The target is HupD hydrogenase related function, from Bacteria.
Target sequence: MITVLGIGNILLSDEGLGVRTVEELQRRYEFPENVKVLDGGTLGIDLLYHIEGTEKLLIIDAVLGGKKPGTFYKIKNENVKKYFKSKVSMHELGIQEVLALLEVLEKPIKEIVVLGLEPKSLEVSTELTPEIQEKIPLLVEEALSQLKEWGVEVKEKSHEQC
Starting binder sequence, 89 residues: MSEDEKDEEEEYEELKESLKKFLERLKEAAKGKDGSKDKEEYEELIRETMKFLLRNVYFILKNASEELKKLVKEIFSYVDIIRKKRKKR

In silico complex, binder last:
Amino acid sequence: MITVLGIGNILLSDEGLGVRTVEELQRRYEFPENVKVLDGGTLGIDLLYHIEGTEKLLIIDAVLGGKKPGTFYKIKNENVKKYFKSKVSMHELGIQEVLALLEVLEKPIKEIVVLGLEPKSLEVSTELTPEIQEKIPLLVEEALSQLKEWGVEVKEKSHEQC
Amino acid sequence: MSEDEKDEEEEYEELKESLKKFLERLKEAAKGKDGSKDKEEYEELIRETMKFLLRNVYFILKNASEELKKLVKEIFSYVDIIRKKRKKR
Repeated sequence: MITVLGIGNILLSDEGLGVRTVEELQRRYEFPENVKVLDGGTLGIDLLYHIEGTEKLLIIDAVLGGKKPGTFYKIKNENVKKYFKSKVSMHELGIQEVLALLEVLEKPIKEIVVLGLEPKSLEVSTELTPEIQEKIPLLVEEALSQLKEWGVEVKEKSHEQC
Repeated sequence: MSEDEKDEEEEYEELKESLKKFLERLKEAAKGKDGSKDKEEYEELIRETMKFLLRNVYFILKNASEELKKLVKEIFSYVDIIRKKRKKR
């Protein structure tokens, strides 16, 4: 079981870029049955229920790494724990707490990858900044590349209104 | 004994008591004494329980005795029972 999870608050401009990327993935592609693509911004307490049993987890998030806006990050496995330990959670029901609870339940996820961009703005807005919006296609491609590494084949959906 | 060690021991016992209270409420809900209660009331109990667990998860993990792990696992077992029952109408 493979899970792709977009997290972040779409009401705080670029903080929602993970959710926006998952929305784009869902809109453009069909995924096999062993792959879930989830908007974590709307799951709340159900997040744990949806990621339990996941073997490989791909998280898409705004990453505050102290670099220029739009900087791409890829964080793997052992570095994921370090990443979350040093970062401020940007969600009420943070993924870090869910992952910690899975450890208590003795059901840890085998492989975790975080993909993200450095945000430009975290102000109240329902829109990504133009700089981050232009980089969403990059984040989509990186997510698809990671899925391909995990043996996932996806098909692009036909567009009805293009 | 340092005051920090006494505070942690007190916090551990308060946490354990809170978990036992949630577990008892979940056990009652799972036994079906709820013919007059609606789905929203059961979801609120589950929501309160999960929020409590997530807010305290790092303390639980740090102090992960076999007793605490067992309590958390029992809570999830009863949550699962309740959700399965309430999906049937």
All structures and effects described here come from computation, the effects from interface scores, and none has been measured by experiment.

Q: The first variant carries K51R on the binder's second helix and K69R and K73H on its third. How does it compare with the starting design?
A: Predicted binding is essentially unchanged, so the starting design remains the working design. K51 and K69 begin in salt bridges with the target's E92 and E106, and K73 pairs with E106 while packing against L105. R51 makes only slight contact with I45 and L93. R69 hydrogen-bonds to the backbone of E103 and V104, and H73 to that of L105. These new polar contacts probably offset the lost charge pairs.

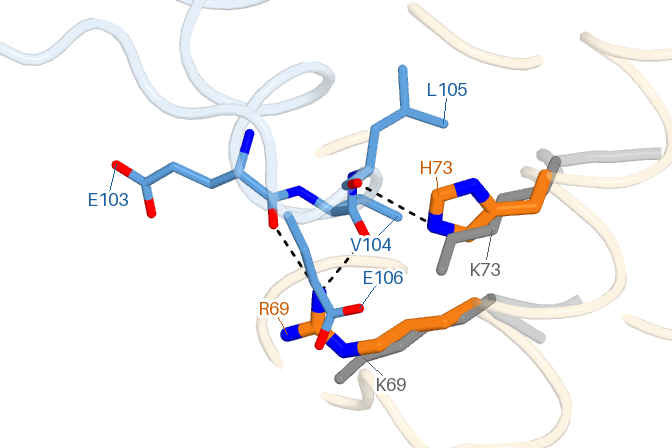
The substitutions K73H and K69R beside target residues E103, V104, L105 and E106, with the old side chains gray, the new ones orange and the target's residues blue. Only one of the repeated predictions is pictured each time, with dashes for its possible hydrogen bonds; only those that persist from model to model count as bonds in the text.

Q: Next come M50I and L54F, both on the second helix. What do they do?
A: The variant is expected to bind about as well as the working design, which stays as it is. M50 rests on the target's I45, and I50 reaches L48 and Y49 too. L54 sits against E97, V98 and L101, and F54 adds L93. Elsewhere, the binder's R83 loses its salt bridge with the target's D46. One plausible reading is that the added apolar contact and the lost charge pair cancel.

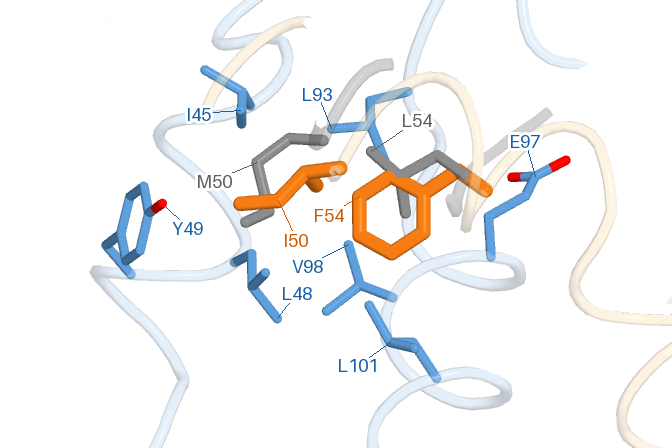
The substitutions M50I and L54F near target residues I45, L48, Y49, L93, E97, V98 and L101.

Q: Further along the second helix, Y58R and I60Y are made together. What follows?
A: The variant is predicted to bind far more weakly, and the working design is kept. Y58 lies against the target's Q96, E97 and A100, and I60 against V104. With both changed, the model no longer settles on a trustworthy arrangement, so new contacts cannot be read. A likely reason is that a charged arginine and a bulkier tyrosine suit these snug, partly apolar places poorly, though the pair does not show which matters more.

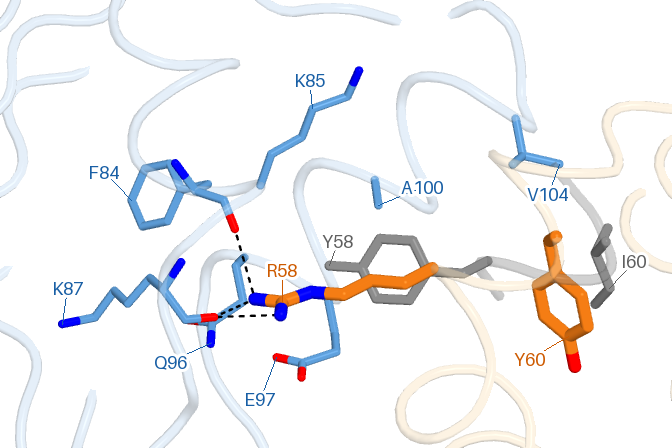
The substitutions Y58R and I60Y, with target residues including Q96, E97, A100 and V104.

Q: M50L on the second helix is combined with F76I and D80K on the third. Is this an improvement?
A: Yes, it outperforms the working design in silico, and all three substitutions are carried forward. L50 keeps M50's contact with I45. I76 touches only L105, where F76 also reached L48 and L101. D80 had no steady contact, but K80 packs on the target's Y49 and forms a salt bridge with E52, despite lying near the like-charged K107. The new charge pair may drive the gain, but the three changes are not separated.

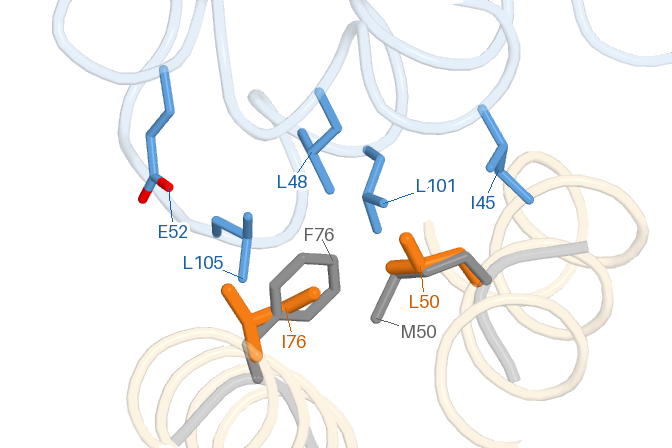
The substitutions M50L and F76I near target residues I45, L48, E52, L101 and L105.

Q: Two isoleucines are now replaced: I46R on the second helix and I76Y on the third. How does this variant fare?
A: Predicted binding is stronger, and both substitutions join the working design. I46 had no steady contact, whereas R46 forms a salt bridge with the target's D46 and a hydrogen bond with Y49. I76 touched only L105, but Y76 packs on L48, Y49, E52 and L105 and hydrogen-bonds to E52. The larger, partly polar tyrosine probably suits this mixed surface, though the share owed to each change is unknown.

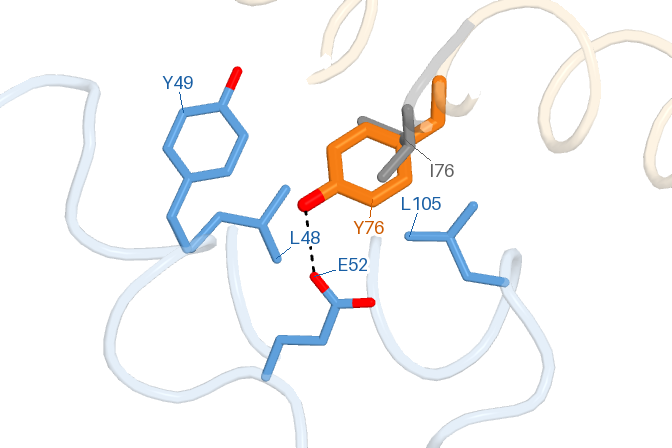
The substitution I76Y beside target residues L48, Y49, E52 and L105.

Q: What happens with L50I on the second helix and V72A and Y76F on the third?
A: This is expected to be a weaker binder, so the working design is unchanged. L50 packs on I45 and Y49, while I50 packs on L48. V72 covers V104, but the smaller A72 hardly makes contact there. F76 keeps the packing of Y76 but loses the hydrogen bond to E52. The binder's R83 also loses its salt bridge with the target's D46. Lost packing and polar contacts together may explain the drop.

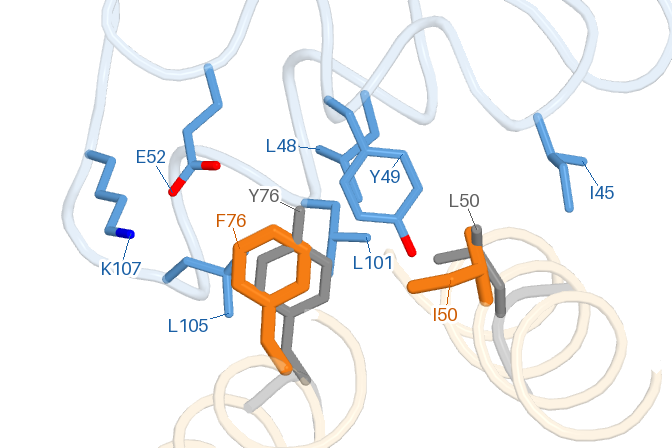
The substitutions L50I and Y76F near target residues including I45, L48, Y49, E52 and L105.

Q: R46L and L61M both fall on the second helix. Do they alter the prediction?
A: Barely: the variant comes out level with the working design, which is retained. R46 gives up its salt bridge with the target's D46 and its hydrogen bond to Y49, leaving L46 with only a light touch on Y49. M61 packs on A100, E103 and V104 just as L61 does. The polar contacts of R46 therefore seem less vital than they look, unless M61 quietly compensates.

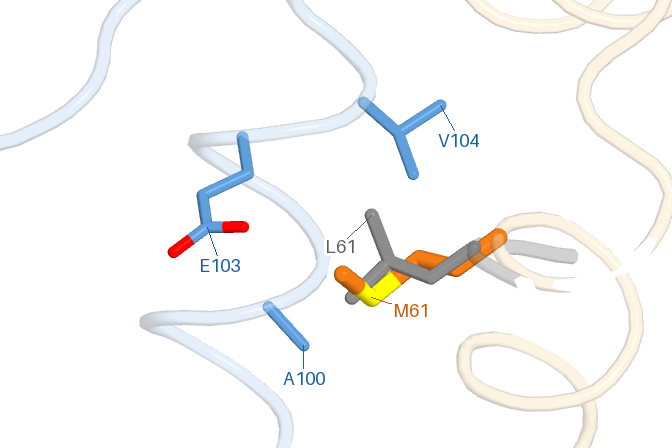
The substitution L61M against target residues A100, E103 and V104.

Q: L50I and L54E on the second helix are joined by R86K on the third. What is the effect?
A: There is no clear change in predicted affinity, and the working design stands. I50 packs on I45 but not on Y49. L54 covers L93, E97, V98 and L101, whereas E54 keeps only E97, a residue of like charge. Position 86 has no steady contact before or after. Small gains by R46, Y76 and R83 elsewhere may make up the difference, but the contacts do not settle it.

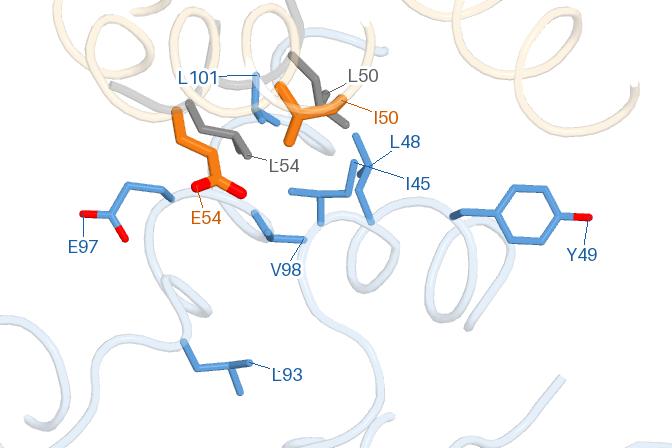
The substitutions L50I and L54E near target residues I45, L48, Y49, L93, E97, V98 and L101.

Q: Three second-helix substitutions come together: R47Y, L50Y and L54Q. Where does the variant land?
A: It is predicted to bind about as tightly as the working design, which is not replaced. R47 only grazes I45, while Y47 packs on it. Y50 packs on I45 and L48, where L50 has I45 and Y49. Q54 retains E97 but loses L93, V98 and L101. The added aromatic contact may balance what is lost at position 54.

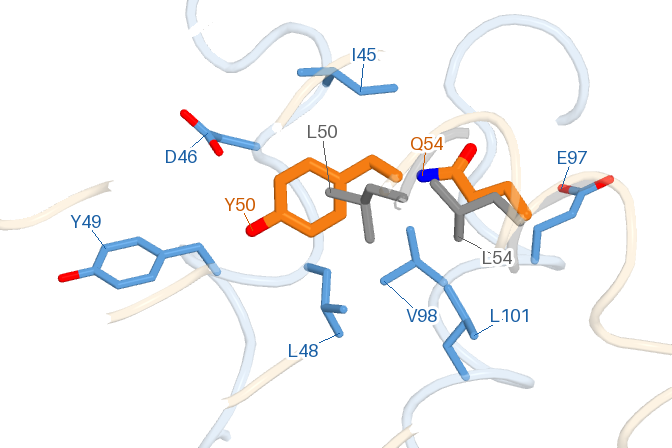
The substitutions L50Y and L54Q, with target residues including I45, L48, Y49, E97, V98 and L101.

Q: R47A and L54T on the second helix are tried with R83K on the third. How do they do?
A: Computed affinity hardly moves, so the working design stays. A47 packs on I45, which R47 only brushes. T54 holds on to L93 and E97 but not V98 or L101. K83 keeps both the salt bridge with the target's D46 and the packing on Y49, as expected when one positive side chain replaces another.

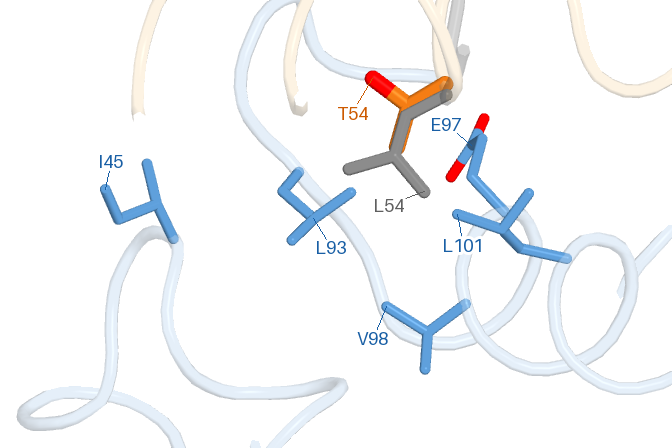
The substitution L54T near target residues I45, L93, E97, V98 and L101.

Q: The second helix now receives L53K and V57I. What is the result?
A: The variant is expected to be a far weaker binder, and the working design is kept. L53 packs on the target's L101, and V57 on E97, A100 and L101. The modelled complex loses its well-defined arrangement, so no replacement contacts can be trusted. Placing a charge against apolar L101 is the likelier problem, since V57I is a mild change, but the two are not tested apart.

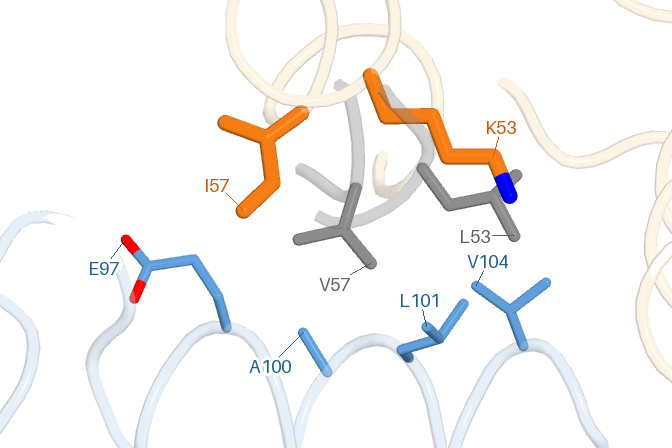
The substitutions L53K and V57I, laid onto the earlier design's pose, near target residues E97, A100, L101 and V104.

Q: On the third helix, V79L, R83Y and K84E are introduced together. What does the model say?
A: Predicted binding is stronger, and all three substitutions enter the working design. V79 makes only slight contact with Y49, while the larger L79 packs on it. R83 pairs with the target's D46 and packs on Y49. Y83 packs on both and hydrogen-bonds to H50, and the binder's R47 takes up a salt bridge with D46. Position 84 has no steady contact either way. Fuller coverage of Y49 may help, though no single change can claim the gain.

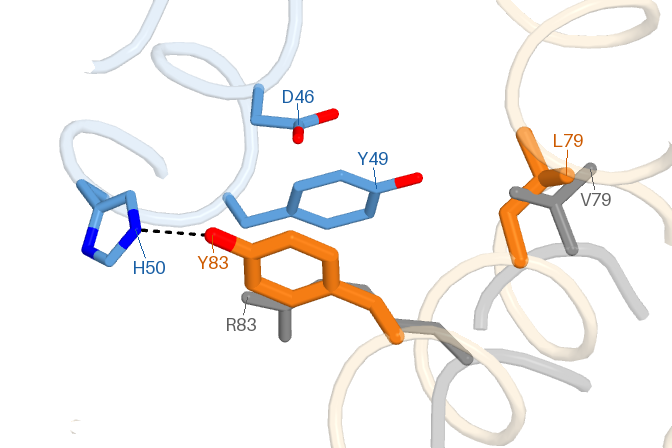
The substitutions V79L and R83Y beside target residues D46, Y49 and H50.

Q: Y76L on the third helix is paired with K87Y in a loop. Does the variant hold up?
A: No, it underperforms the working design in silico and is not carried forward. Y76 packs on L48, Y49, E52 and L105 and hydrogen-bonds to E52, while L76 packs only on L101 and L105. K87 barely meets H50, and Y87 has no steady contact. Leucine cannot replace tyrosine's side-chain hydrogen bond, which probably contributes to the loss.

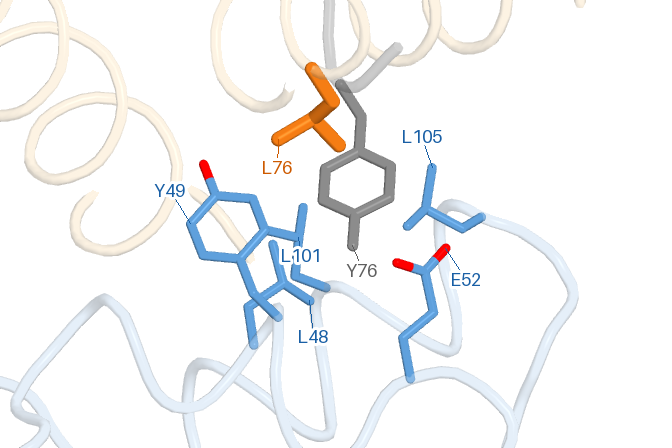
The substitution Y76L near target residues L48, Y49, E52, L101 and L105.

Q: L53D, L54M and Y58L all change the second helix. What is predicted?
A: Affinity is expected to fall sharply, and the working design remains. L53 packs on L101, L54 on I45, L93, E97, V98 and L101, and Y58 on E97 and A100. The variant has no dependable modelled arrangement, so its own contacts are unknown. An acidic side chain facing apolar L101 is a plausible cause, but the loss of the Y58 ring may matter as well.

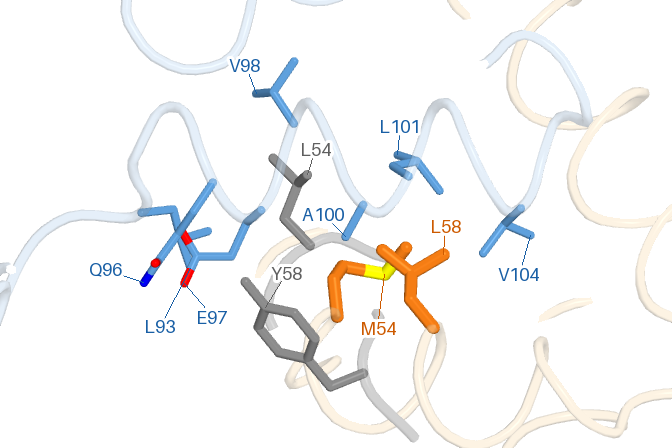
The substitutions L54M and Y58L, laid onto the earlier design's pose, with target residues including L93, Q96, E97, A100 and L101.

Q: R46Y on the second helix meets L79K on the third. What comes of it?
A: The variant is predicted to bind much more weakly, leaving the working design in place. R46 loses its salt bridge with the target's D46 and its hydrogen bond to Y49, and Y46 has no steady contact. K79 still packs on Y49 and pairs with E52, but K80 loses its own salt bridge there and Y76 its packing on Y49. The new lysine may simply compete with K80, yet the contacts do not fully explain so large a drop.

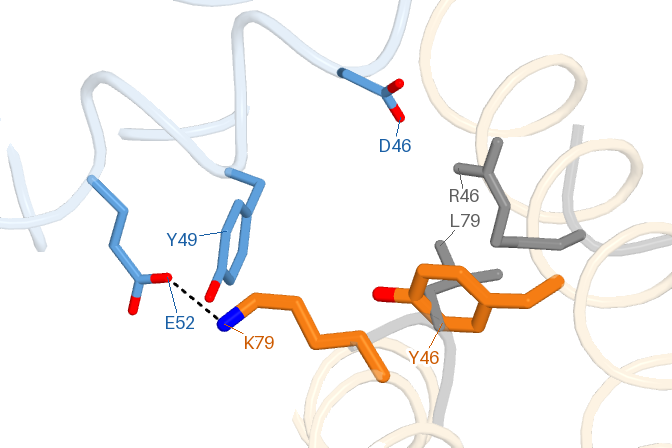
The substitutions R46Y and L79K near target residues D46, Y49 and E52.

Q: R46F and R47I on the second helix accompany K80D on the third. How does this compare?
A: It is expected to reduce affinity, so the working design is retained. F46 packs on Y49 but loses the polar contacts of R46, and I47 loses R47's salt bridge with the target's D46. K80 pairs with E52, whereas D80 sits near it with the same charge. R86 gains a salt bridge with D46, evidently not enough to compensate. Lost charge pairing on an acidic patch is the probable reason.

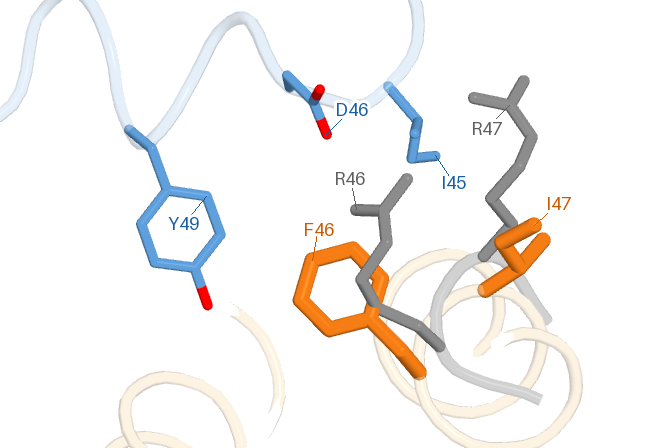
The substitutions R46F and R47I beside target residues I45, D46 and Y49.

Q: L54V on the second helix is combined with K69H and K73I on the third. What is the outcome?
A: Predicted binding is weaker, and the working design stays as it is. V54 keeps L93 and E97 but loses I45, V98 and L101. K69 and K73 both pair with the target's E106. H69 packs on V104 instead, and I73 keeps its packing on L105 and E106 without the salt bridge. Losing both lysine charges near E106 may be the main cost, though L54V could add to it.

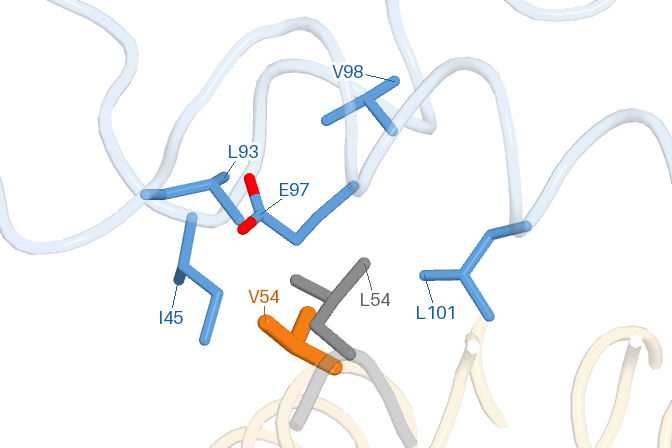
The substitution L54V near target residues I45, L93, E97, V98 and L101.

Q: Which design finishes best, and what does this target want from a binder?
A: The best is the working design last updated with V79L, R83Y and K84E. It also carries I46R, M50L, F76Y and D80K relative to the start, and its predicted binding is far stronger than the starting design's.
Final binder sequence: MSEDEKDEEEEYEELKESLKKFLERLKEAAKGKDGSKDKEEYEELRRETLKFLLRNVYFILKNASEELKKLVKEIYSYLKIIYEKRKKR

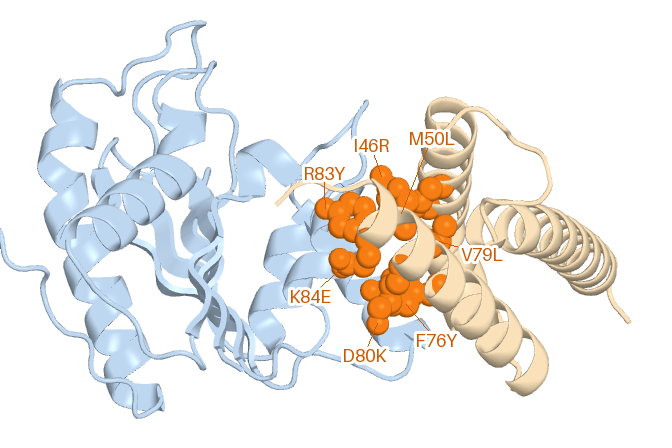
The whole final complex, with the target pale blue, the binder pale orange and the side chains that differ from the start shown as orange spheres.

The predictions favor an apolar stretch on the second helix, facing the target's E97, A100, L101 and V104. Keep L53 apolar, Y58 aromatic and I60 as it is: every variant that disturbs them falls far behind, although always with several changes at once. Position 54 is more forgiving, since phenylalanine, glutamate, glutamine and threonine all appear in variants that hold level. Position 50 also accepts several apolar or aromatic side chains.

On the third helix, tyrosine is the best choice seen at position 76, where it can both pack and hydrogen-bond to E52. Leucine at 79 and tyrosine at 83 look favorable around Y49, and a lysine at 80 suits E52. Positive side chains at 69 and 73 match E106, though histidine at 73 is tolerated in one variant. Arginine at 46 can pair with the target's D46, but leucine there costs little. What to avoid is charge against L101, and acidic side chains near E52.